# Shaping a nanobody to the surface of a DeoR-type protein

The surface this nanobody covered was a patch of helix, strand and loop on an HTH deoR-type domain-containing protein from Chloroflexota. Exposed backbone and polar side chains lay there beside a small hydrophobic area.

The target sequence: MKLTRQSKIRELVEDRGQISVIELNQLLSVSEATIRRDLEELAQMGWIRRAHGGAIKVERAEREPPILMRQQEQSAEKKRIGKTAASMVSKGQTIFLGSGSTVETIVPHIRHVEDLAVITNSVPVINQLAGLSNVEMIVIGGMLRQSELSMVGHIAEMAVREFRADLVFMGMRAIDAEHGFTSDFMPEATTDRAILQIAPHAVVVADHTKFGRVSTMFLAPVTAVRTIITDKALNATIVSELQDKGLAVHLV

The starting nanobody: EVQLQASGGGFVQPGGSLRLSCAASGYISVFQVIGWFRQAPGKEREFVSAIHTIGDATTYYADSVKGRFTISRDNSKNTVYLQMNSLRAEDTATYYCAPSRSASLVSRPSQYEYWGQGTQVTVSS

Modelled complex:
């Protein structure tokens, strides 16, 4: 009965994304105290995440499809996110642009910024900015990750550490308020960790599908950044959890 | 922690203008909204105006100031401005700027993280 009850709770959280203790009390006809105990046990095992008066889904991130396929997913959301992120960019700044289909959407909106310096490890970013006389580019070399079209690894990591930027813009594979930013490729995780250190503010740009997910490799706690830009479809409970950690979460 | 400093108050005749500044000690994008509130002696703090810190600069105005006040921001200076035109005696108050991490219910003082010292605006004939 306890194992069957806890399996039912897991199913309900999976199906609904989140559920309250009150709802579980009504659906399962057991006391709120029993439900709270079940939720704590499930959370300790990593099956769910505790939230205000209930539980939310924690998904394991699957292997990410190639960037060229991801460019077609959540396209309207990514375009709004990129436009909003570009509003932070001013004349005379040095910025880092990371890899990822969301970061790419920033580039059309900054092509005209005067005296802009761009540091990047992303082939798509290089291609979009090459030849512009108003943009000075610093291209981070390294091992090419073919699926992401980005330079990663030890040489990239060392090169990144030689620079400072005013702002960093980067995407994330998986974002969870409790478990942090996580990735599915170690050379990228170590390179991204170095990227997080080169500016006073790092800005994460990601559509809502990246949240509530955990991948295999820890990159950093969510408190490593102060600003996230995402779309309005992000679950309000997740927004509250991130805000409780001190992050500004911009919904666009 | 990023701090906000309000300034630019003073004495002005009815119909005159003032520009208030809210200067941040760091990037204002760590907050979602910066709001202006005012408080006259013996009255509750009331909403004046608010602005989103990034993007298209979505703005909000209390009905009593709409058309007379303009809120704006300069991200390169980490500063939010309140341009007050056509000032009236009823605009006399201490003006405060405050940050919020939420764009919900921007007119509610409870949505704002903290309040600093204000700047006095006095409109008298």
């Amino acid at each position: 009965m306890k194992l069957t009850r806890q399996s039912k709770i897991r199913e309900l959280v999976e199906d609904r994304g989140q559920i309250s203790v009150i709802e579980l009390n009504q659906l399962l006809s057991v006391s709120e105290a029993t439900i709270r105990r079940d939720l704590e046990e499930l959370a300790q095992m990593g099956w769910i995440r505790r939230a205000h008066g209930g539980a939310i889904k924690v998904e394991r991130a699957e292997r990410e499809p190639p960037i060229l396929m991801r460019q077609q997913e959540q396209s309207a959301e990514k375009k709004r996110i990129g436009k909003t992120a570009a509003s932070m960019v001013s004349k005379g700044q040095t910025i880092f642009l990371g890899s990822g289909s969301t970061v790419e959407t920033i580039v059309p909106h900054i092509r005209h910024v005067e005296d802009l310096a761009v540091i990047t490890n992303s082939v798509p970013v290089i291609n979009q900015l090459a030849g512009l006389s108003n943009v000075e580019m610093i291209v981070i070399g390294g091992m090419l990750r073919q699926s992401e079209l980005s330079m990663v690894g030890h040489i990239a990591e060392m090169a990144v550490r030689e620079f400072r930027a005013d702002l960093v813009f980067m995407g994330m594979r998986a974002i969870d308020a409790e478990h942090g930013f996580t990735s599915d490729f170690m050379p990228e995780a170590t390179t991204d960790r170095a990227i997080l250190q080169i500016a006073p503010h790092a800005v994460v740009v990601a559509d809502h599908t990246k949240f509530g997910r955990v991948s295999t490799m820890f990159l950093a706690p969510v408190t490593a950044v102060r600003t996230i830009i995402t779309d309005k479809a992000l679950n309000a409970t997740i927004v509250s959890e991130l805000q409780d950690k001190g992050l500004a979460v911009h919904l666009v | 922690e990023v701090q906000l400093q309000a300034s630019g108050g003073g004495f002005v005749q009815p119909g005159g203008s003032l520009r208030l500044s809210c200067a941040a000690s760091g990037y204002i994008s760590v907050f979602q909204v910066i709001g202006w509130f005012r408080q006259a002696p013996g009255k509750e703090r009331e909403f004046v105006s608010a602005i989103h810190t990034i993007g298209d600069a979505t703005t909000y105005y209390a009905d009593s100031v709409k058309g007379r006040f303009t809120i704006s921001r300069d991200n390169s200076k980490n500063t939010v401005y309140l341009q007050m035109n056509s000032l009236r005696a009823e605009d006399t108050a201490t003006y405060y700027c405050a940050p919020s991490r939420s764009a919900s219910l921007v007119s509610r003082p409870s949505q704002y993280e903290y309040w600093g010292q204000g700047t006095q605006v006095t409109v008298s004939s």

Residues are numbered sequentially along each chain, without an antibody numbering scheme. Every structure and every shift in binding came from computation, and none was measured.

At the outset, the binder's CDR1 ran across the target's L167, H201, R226, T227 and H250. In CDR2, I54 rested against target T84, M88, I229 and H250, while R101 in CDR3 reached target Q243 and G246.

## 1. Y27->F and Q32->E

With these CDR1 mutations, computed binding went up. The binder's Y27 had hydrogen-bonded to the backbone of target D166, and phenylalanine gave up that bond while keeping a ring against target L167 and H201. E32 likewise lost the glutamine's bond to the backbone of target V249 but stayed against H250. Neither bond seemed essential, although losing them did not explain the gain. Both mutations were kept.

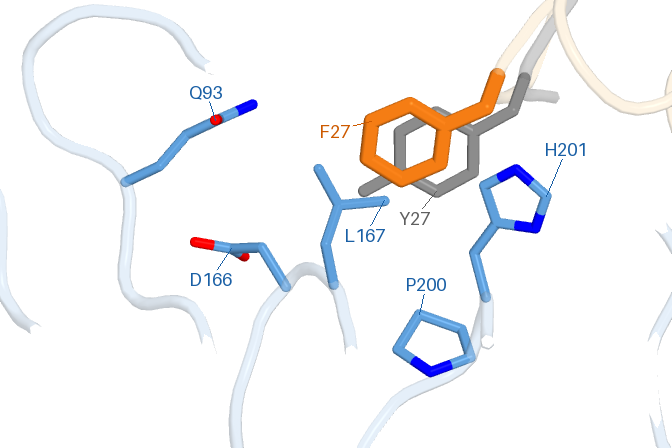
Y27->F near target D166, L167 and H201, with the old side chain gray, the new one orange and target residues blue. Dashes in these pictures mark polar contacts in a single prediction; the discussion ignores those that don't recur across predictions.

## 2. F27->N, I28->L, F31->Y and E32->S

This set came out ahead in the prediction and was carried forward. The smaller N27 left target L167 but still met H201. Position 28 had no lasting contact in either form, and Y31 and S32 only grazed the strand around target H250. Meanwhile, the binder's unchanged S29 gained a hydrogen bond to target T227. The loop may have settled more snugly, but no single mutation could take the credit.

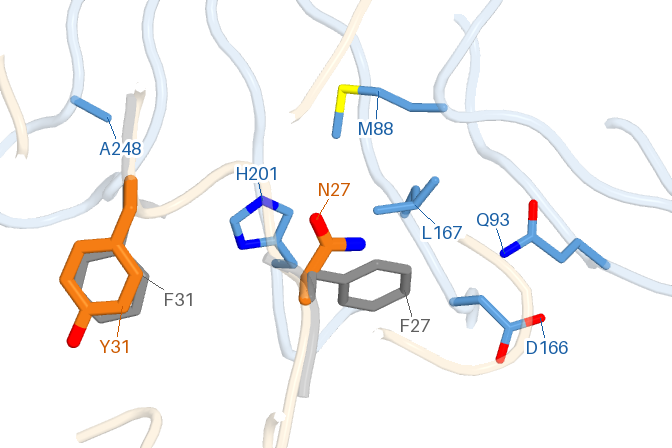
F27->N and F31->Y near target L167, H201 and A248.

## 3. N27->G

Predicted affinity was far lower, and the model could no longer place the binder reliably. Asparagine had leaned on target H201. Glycine has no side chain to do that and makes a backbone more flexible, so CDR1 may have lost both a contact and its shape. N27 stayed.

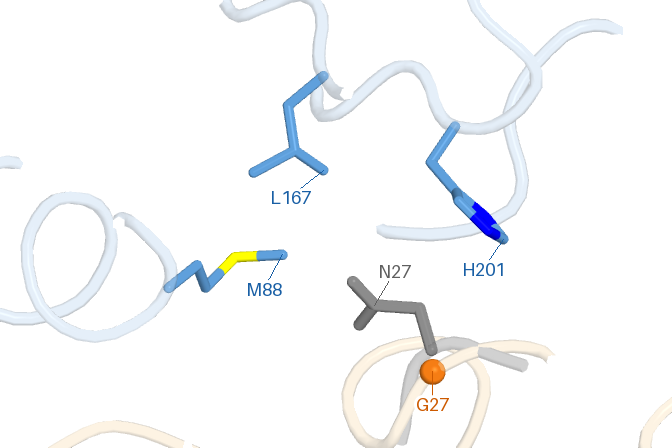
N27->G beside target M88, L167 and H201.

## 4. N27->A, S32->F, D56->Y and R101->Y

These mutations were computed to be strongly unfavorable, left the binding position uncertain, and were dropped. Alanine shortened the side chain facing target H201, and aromatic rings replaced S32 and D56, which had only skimmed the target. The binder also lost R101, which had lain against target G246 and L247 with its backbone bonded to Q243. Any of these changes could have been responsible.

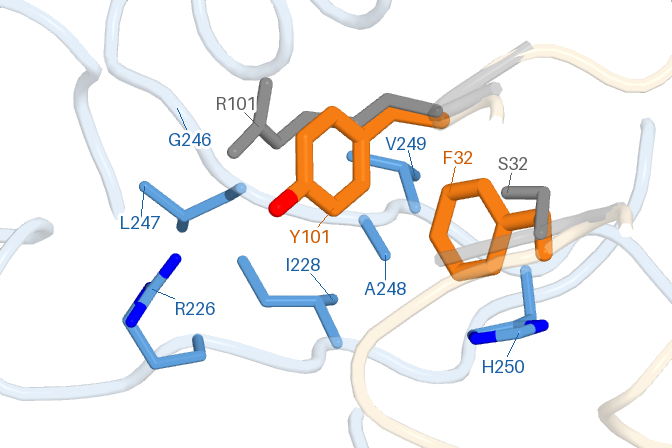
R101->Y and S32->F, laid onto the earlier design's pose, near target R226, G246, L247 and H250.

## 5. S29->N

The binder became much less likely to bind, by the model, and no dependable complex emerged. S29 had sat against target M88, bonding to H201 and T227 through its hydroxyl and to T227 and H250 through its backbone. Asparagine also forms hydrogen bonds, but its polar atoms lie farther out and probably missed this geometry. Serine was retained.

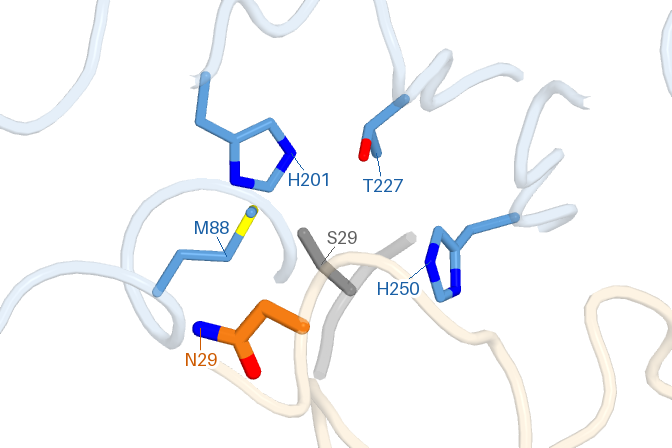
S29->N among target M88, H201, T227 and H250.

## 6. G55->L and S102->T

Computed binding fell sharply, with no clear placement on the target, so the pair was discarded. The backbone of the binder's G55 had bonded to target S87, whereas S102 only brushed target Q243. Leucine may have crowded a close approach to the helix, though its effect was not separated from the threonine's.

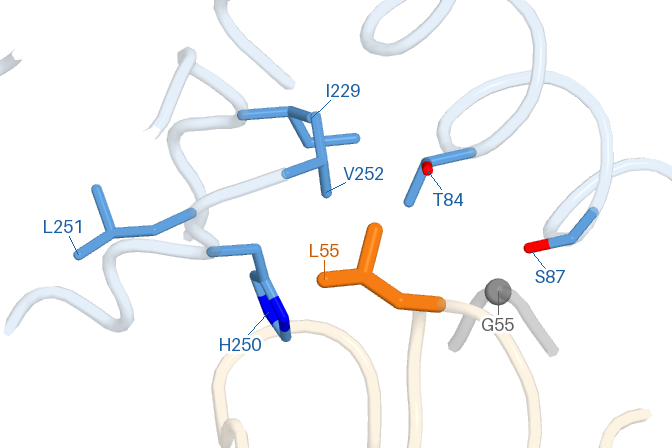
G55->L, laid onto the earlier design's pose, near target T84, S87 and I229.

## 7. Y31->R

Arginine came out behind the best design so far in the prediction. The binder's tyrosine had made only glancing contact with target A248 and H250, and its replacement brought a positive charge close to target R226. Repulsion between the arginines was the likely cost, and Y31 remained.

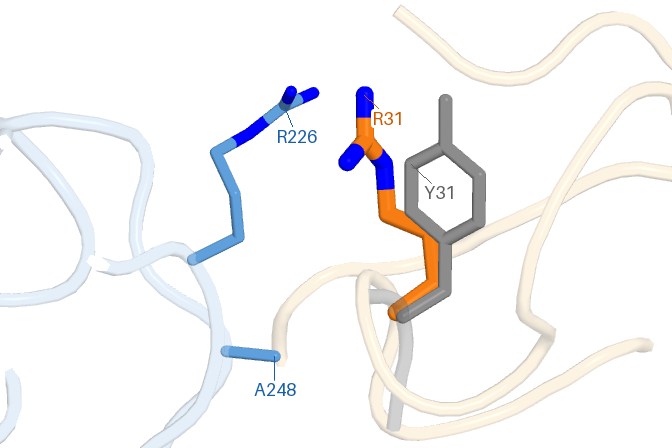
Y31->R near target R226 and A248.

## 8. S29->D

Predicted affinity was much lower, and the binder had no well-defined position. Aspartate cannot ordinarily donate a hydrogen bond as serine's hydroxyl does, and it would carry a charge into the space beside target M88, H201 and T227. As with asparagine, polarity alone appeared insufficient, so S29 stayed.

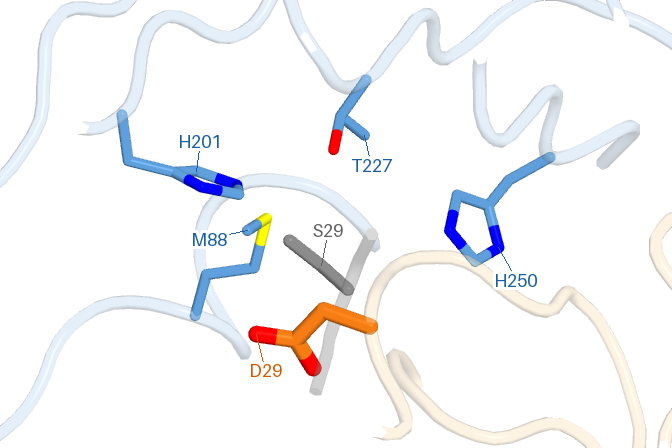
S29->D among target M88, H201, T227 and H250.

## 9. V30->E and R101->V

The pair was computed to be highly unfavorable, gave no trustworthy complex, and was set aside. The binder's V30 had rested against target R226. Glutamate might have paired with that arginine, but it replaced a compact nonpolar contact, while valine at 101 lacked the long side chain that had lain along target G246 and L247. The two effects could not be separated.

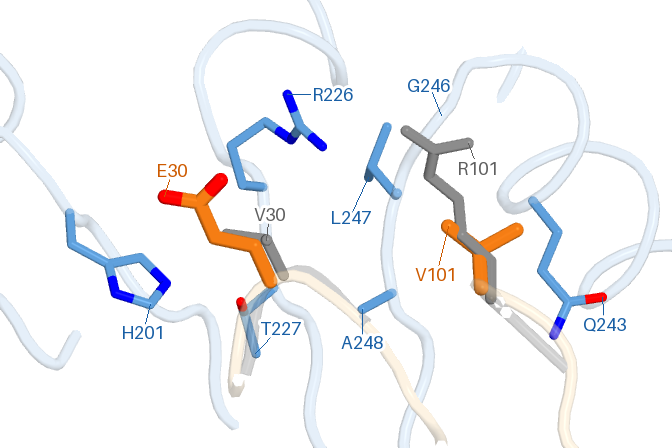
R101->V and V30->E near target R226, Q243, G246 and L247.

## 10. S29->M, V30->E, Y31->S and G55->A

This variant fell far behind in the prediction, without a settled pose, and was not kept. Methionine removed the hydroxyl that had bonded to target H201 and T227, a plausible cause given the earlier results at 29. However, the valine against target R226, the ring near A248 and the glycine beside S87 all changed too.

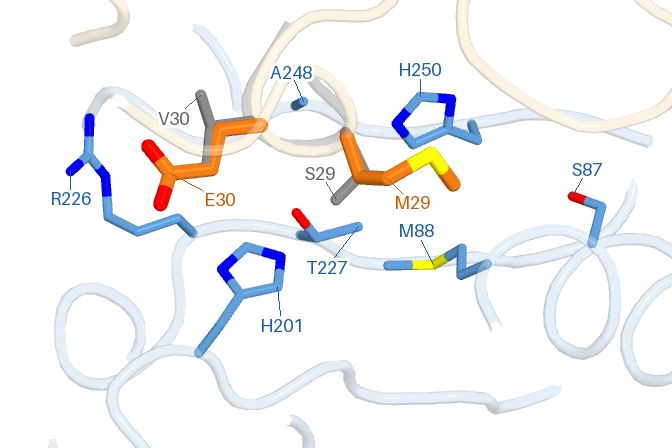
S29->M and V30->E, laid onto the earlier design's pose, near target M88, H201, R226 and T227.

## 11. S29->H, Y31->V, S32->T and S102->V

Computed binding went down, and the set was dropped. The binder's H29 kept the contact with target M88 and the bonds to T227 and H250, showing that a larger residue could be accommodated. It lost serine's bond to target H201, however, and N27 also slipped off that histidine. The other mutated positions remained marginal, so the lost hold on H201 was a reasonable suspect.

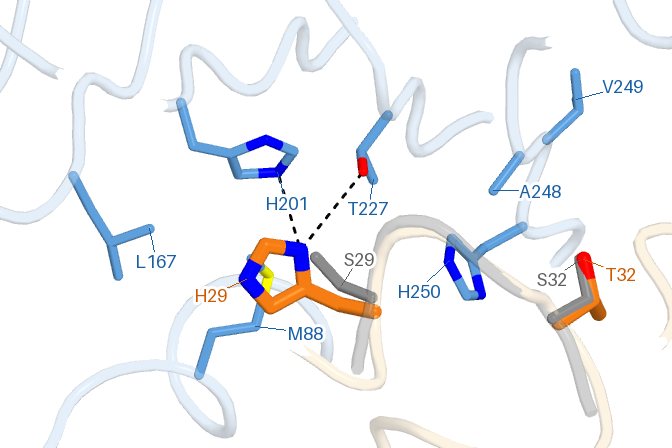
S29->H and S32->T near target M88, H201, T227 and H250.

## 12. D56->E, V106->T and Q111->E

Predicted affinity was higher, and this became the best design so far. The binder's D56 had just brushed target K83, while E56 made no lasting contact. Positions 106 and 111 in CDR3 had none before or after. The contacts did not account for the improvement.

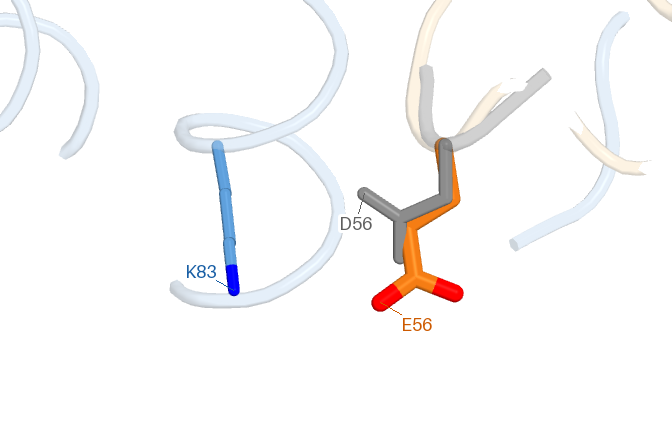
D56->E near target K83.

## 13. S29->K, Y31->L, S32->R and I54->K

By the model, this variant was far less likely to bind and could not be placed with any certainty. It put a charge where the binder's I54 had nestled among target T84, M88, I229 and H250, and it removed S29's hydroxyl bonds. Burying lysines at these sites was probably costly, though the changes at 31 and 32 may have contributed. None was kept.

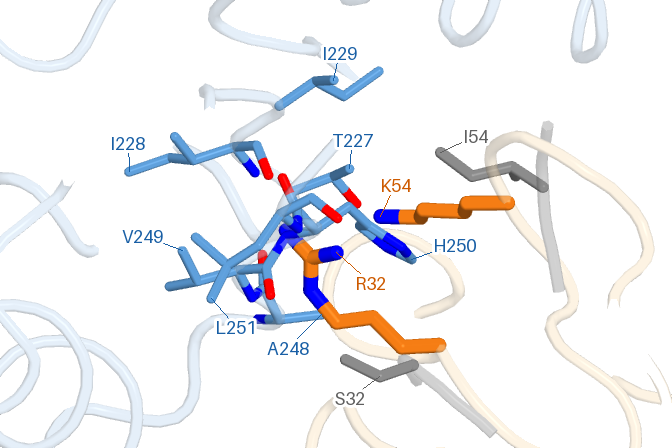
I54->K and S32->R, laid onto the earlier design's pose, near target I229, V249 and H250.

## 14. N27->Y and V30->A

Computed binding dropped steeply, the pose became uncertain, and the pair was discarded. The binder's N27 had touched target H201, and V30 had touched R226. Tyrosine had fitted at 27 in the starting design, so either the remodelled loop no longer suited it or alanine offered too little surface against R226.

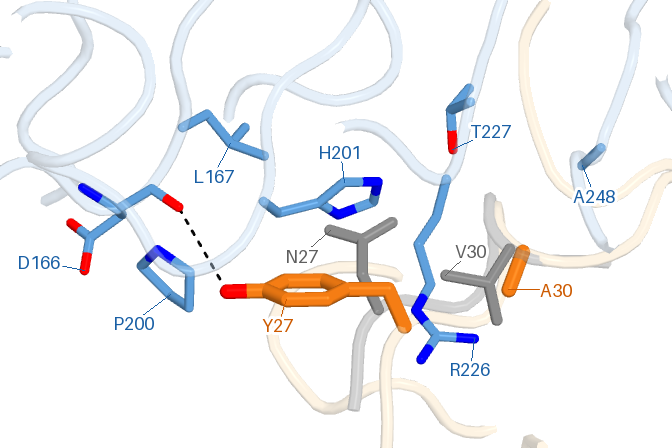
N27->Y and V30->A near target L167, H201 and R226.

## 15. H52->K

This CDR2 mutation was computed to be favorable and was carried forward. The binder's histidine had made no persistent contact, whereas lysine just reached target L251. So light a touch hardly explained the gain, and lysine's charge or reach may have helped arrange the neighbouring loops.

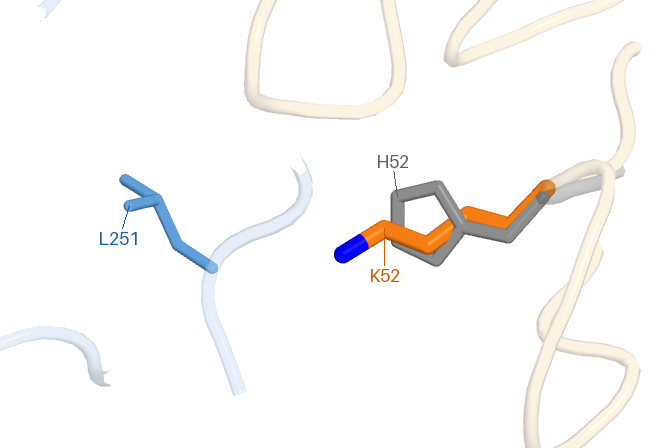
H52->K near target L251.

## 16. K52->E

Reversing the charge left the design far behind in the prediction. Glutamate no longer reached target L251, the binder's A103 lost its contact with that leucine, and S29 lost its side-chain bond and close fit to target T227. Position 52 therefore seemed to influence how both CDR1 and CDR3 were seated. Lysine stayed.

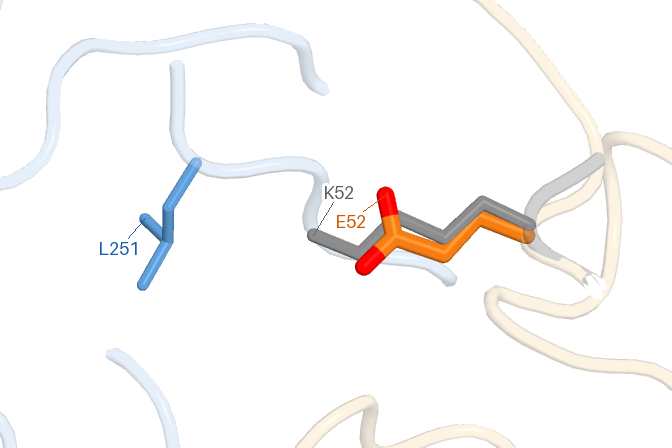
K52->E near target L251.

## The best design and what the target wants

The best design came from step 15. It came out far ahead of the start in the prediction, with a confidently modelled interface. Its net mutations were Y27->N, I28->L, F31->Y, Q32->S, H52->K, D56->E, V106->T and Q111->E.

Its sequence: EVQLQASGGGFVQPGGSLRLSCAASGNLSVYSVIGWFRQAPGKEREFVSAIKTIGEATTYYADSVKGRFTISRDNSKNTVYLQMNSLRAEDTATYYCAPSRSASLTSRPSEYEYWGQGTQVTVSS

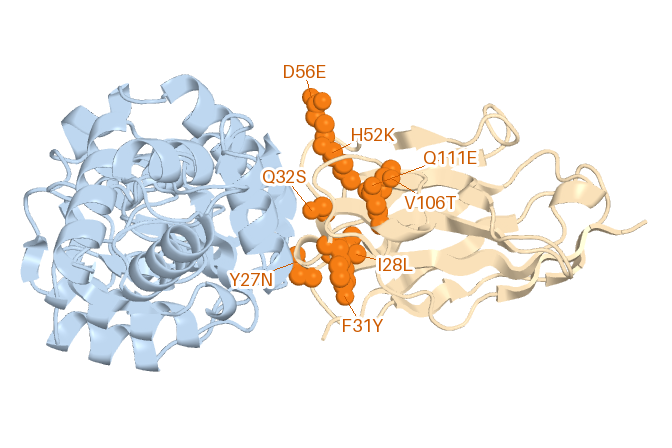
The whole final complex, with the target pale blue, the binder pale orange and side chains that differ from the start as orange spheres.

The predictions favored a CDR1 centred on serine at 29, resting against target M88 and hydrogen-bonding to H201, T227 and H250. Every variant that replaced it fared worse. Beside it, they favored asparagine over glycine at 27, facing target H201, and retained the compact, nonpolar V30 against R226.

In CDR2, the favored design held hydrophobic I54 against target T84, M88, I229 and H250, with the small G55 bonding to S87. In CDR3, A103 met target L251, and the long R101 lay along G246 and L247, bonding to Q243 and G246 despite the like charge of nearby R226. Support for keeping V30, I54, G55 and R101 was less direct, since each was changed only alongside other residues.

Away from the main contacts, the predictions favored lysine at 52. They argued against glutamate there, against arginine at 31 near target R226, and against trading the serine at 29 even for another polar residue.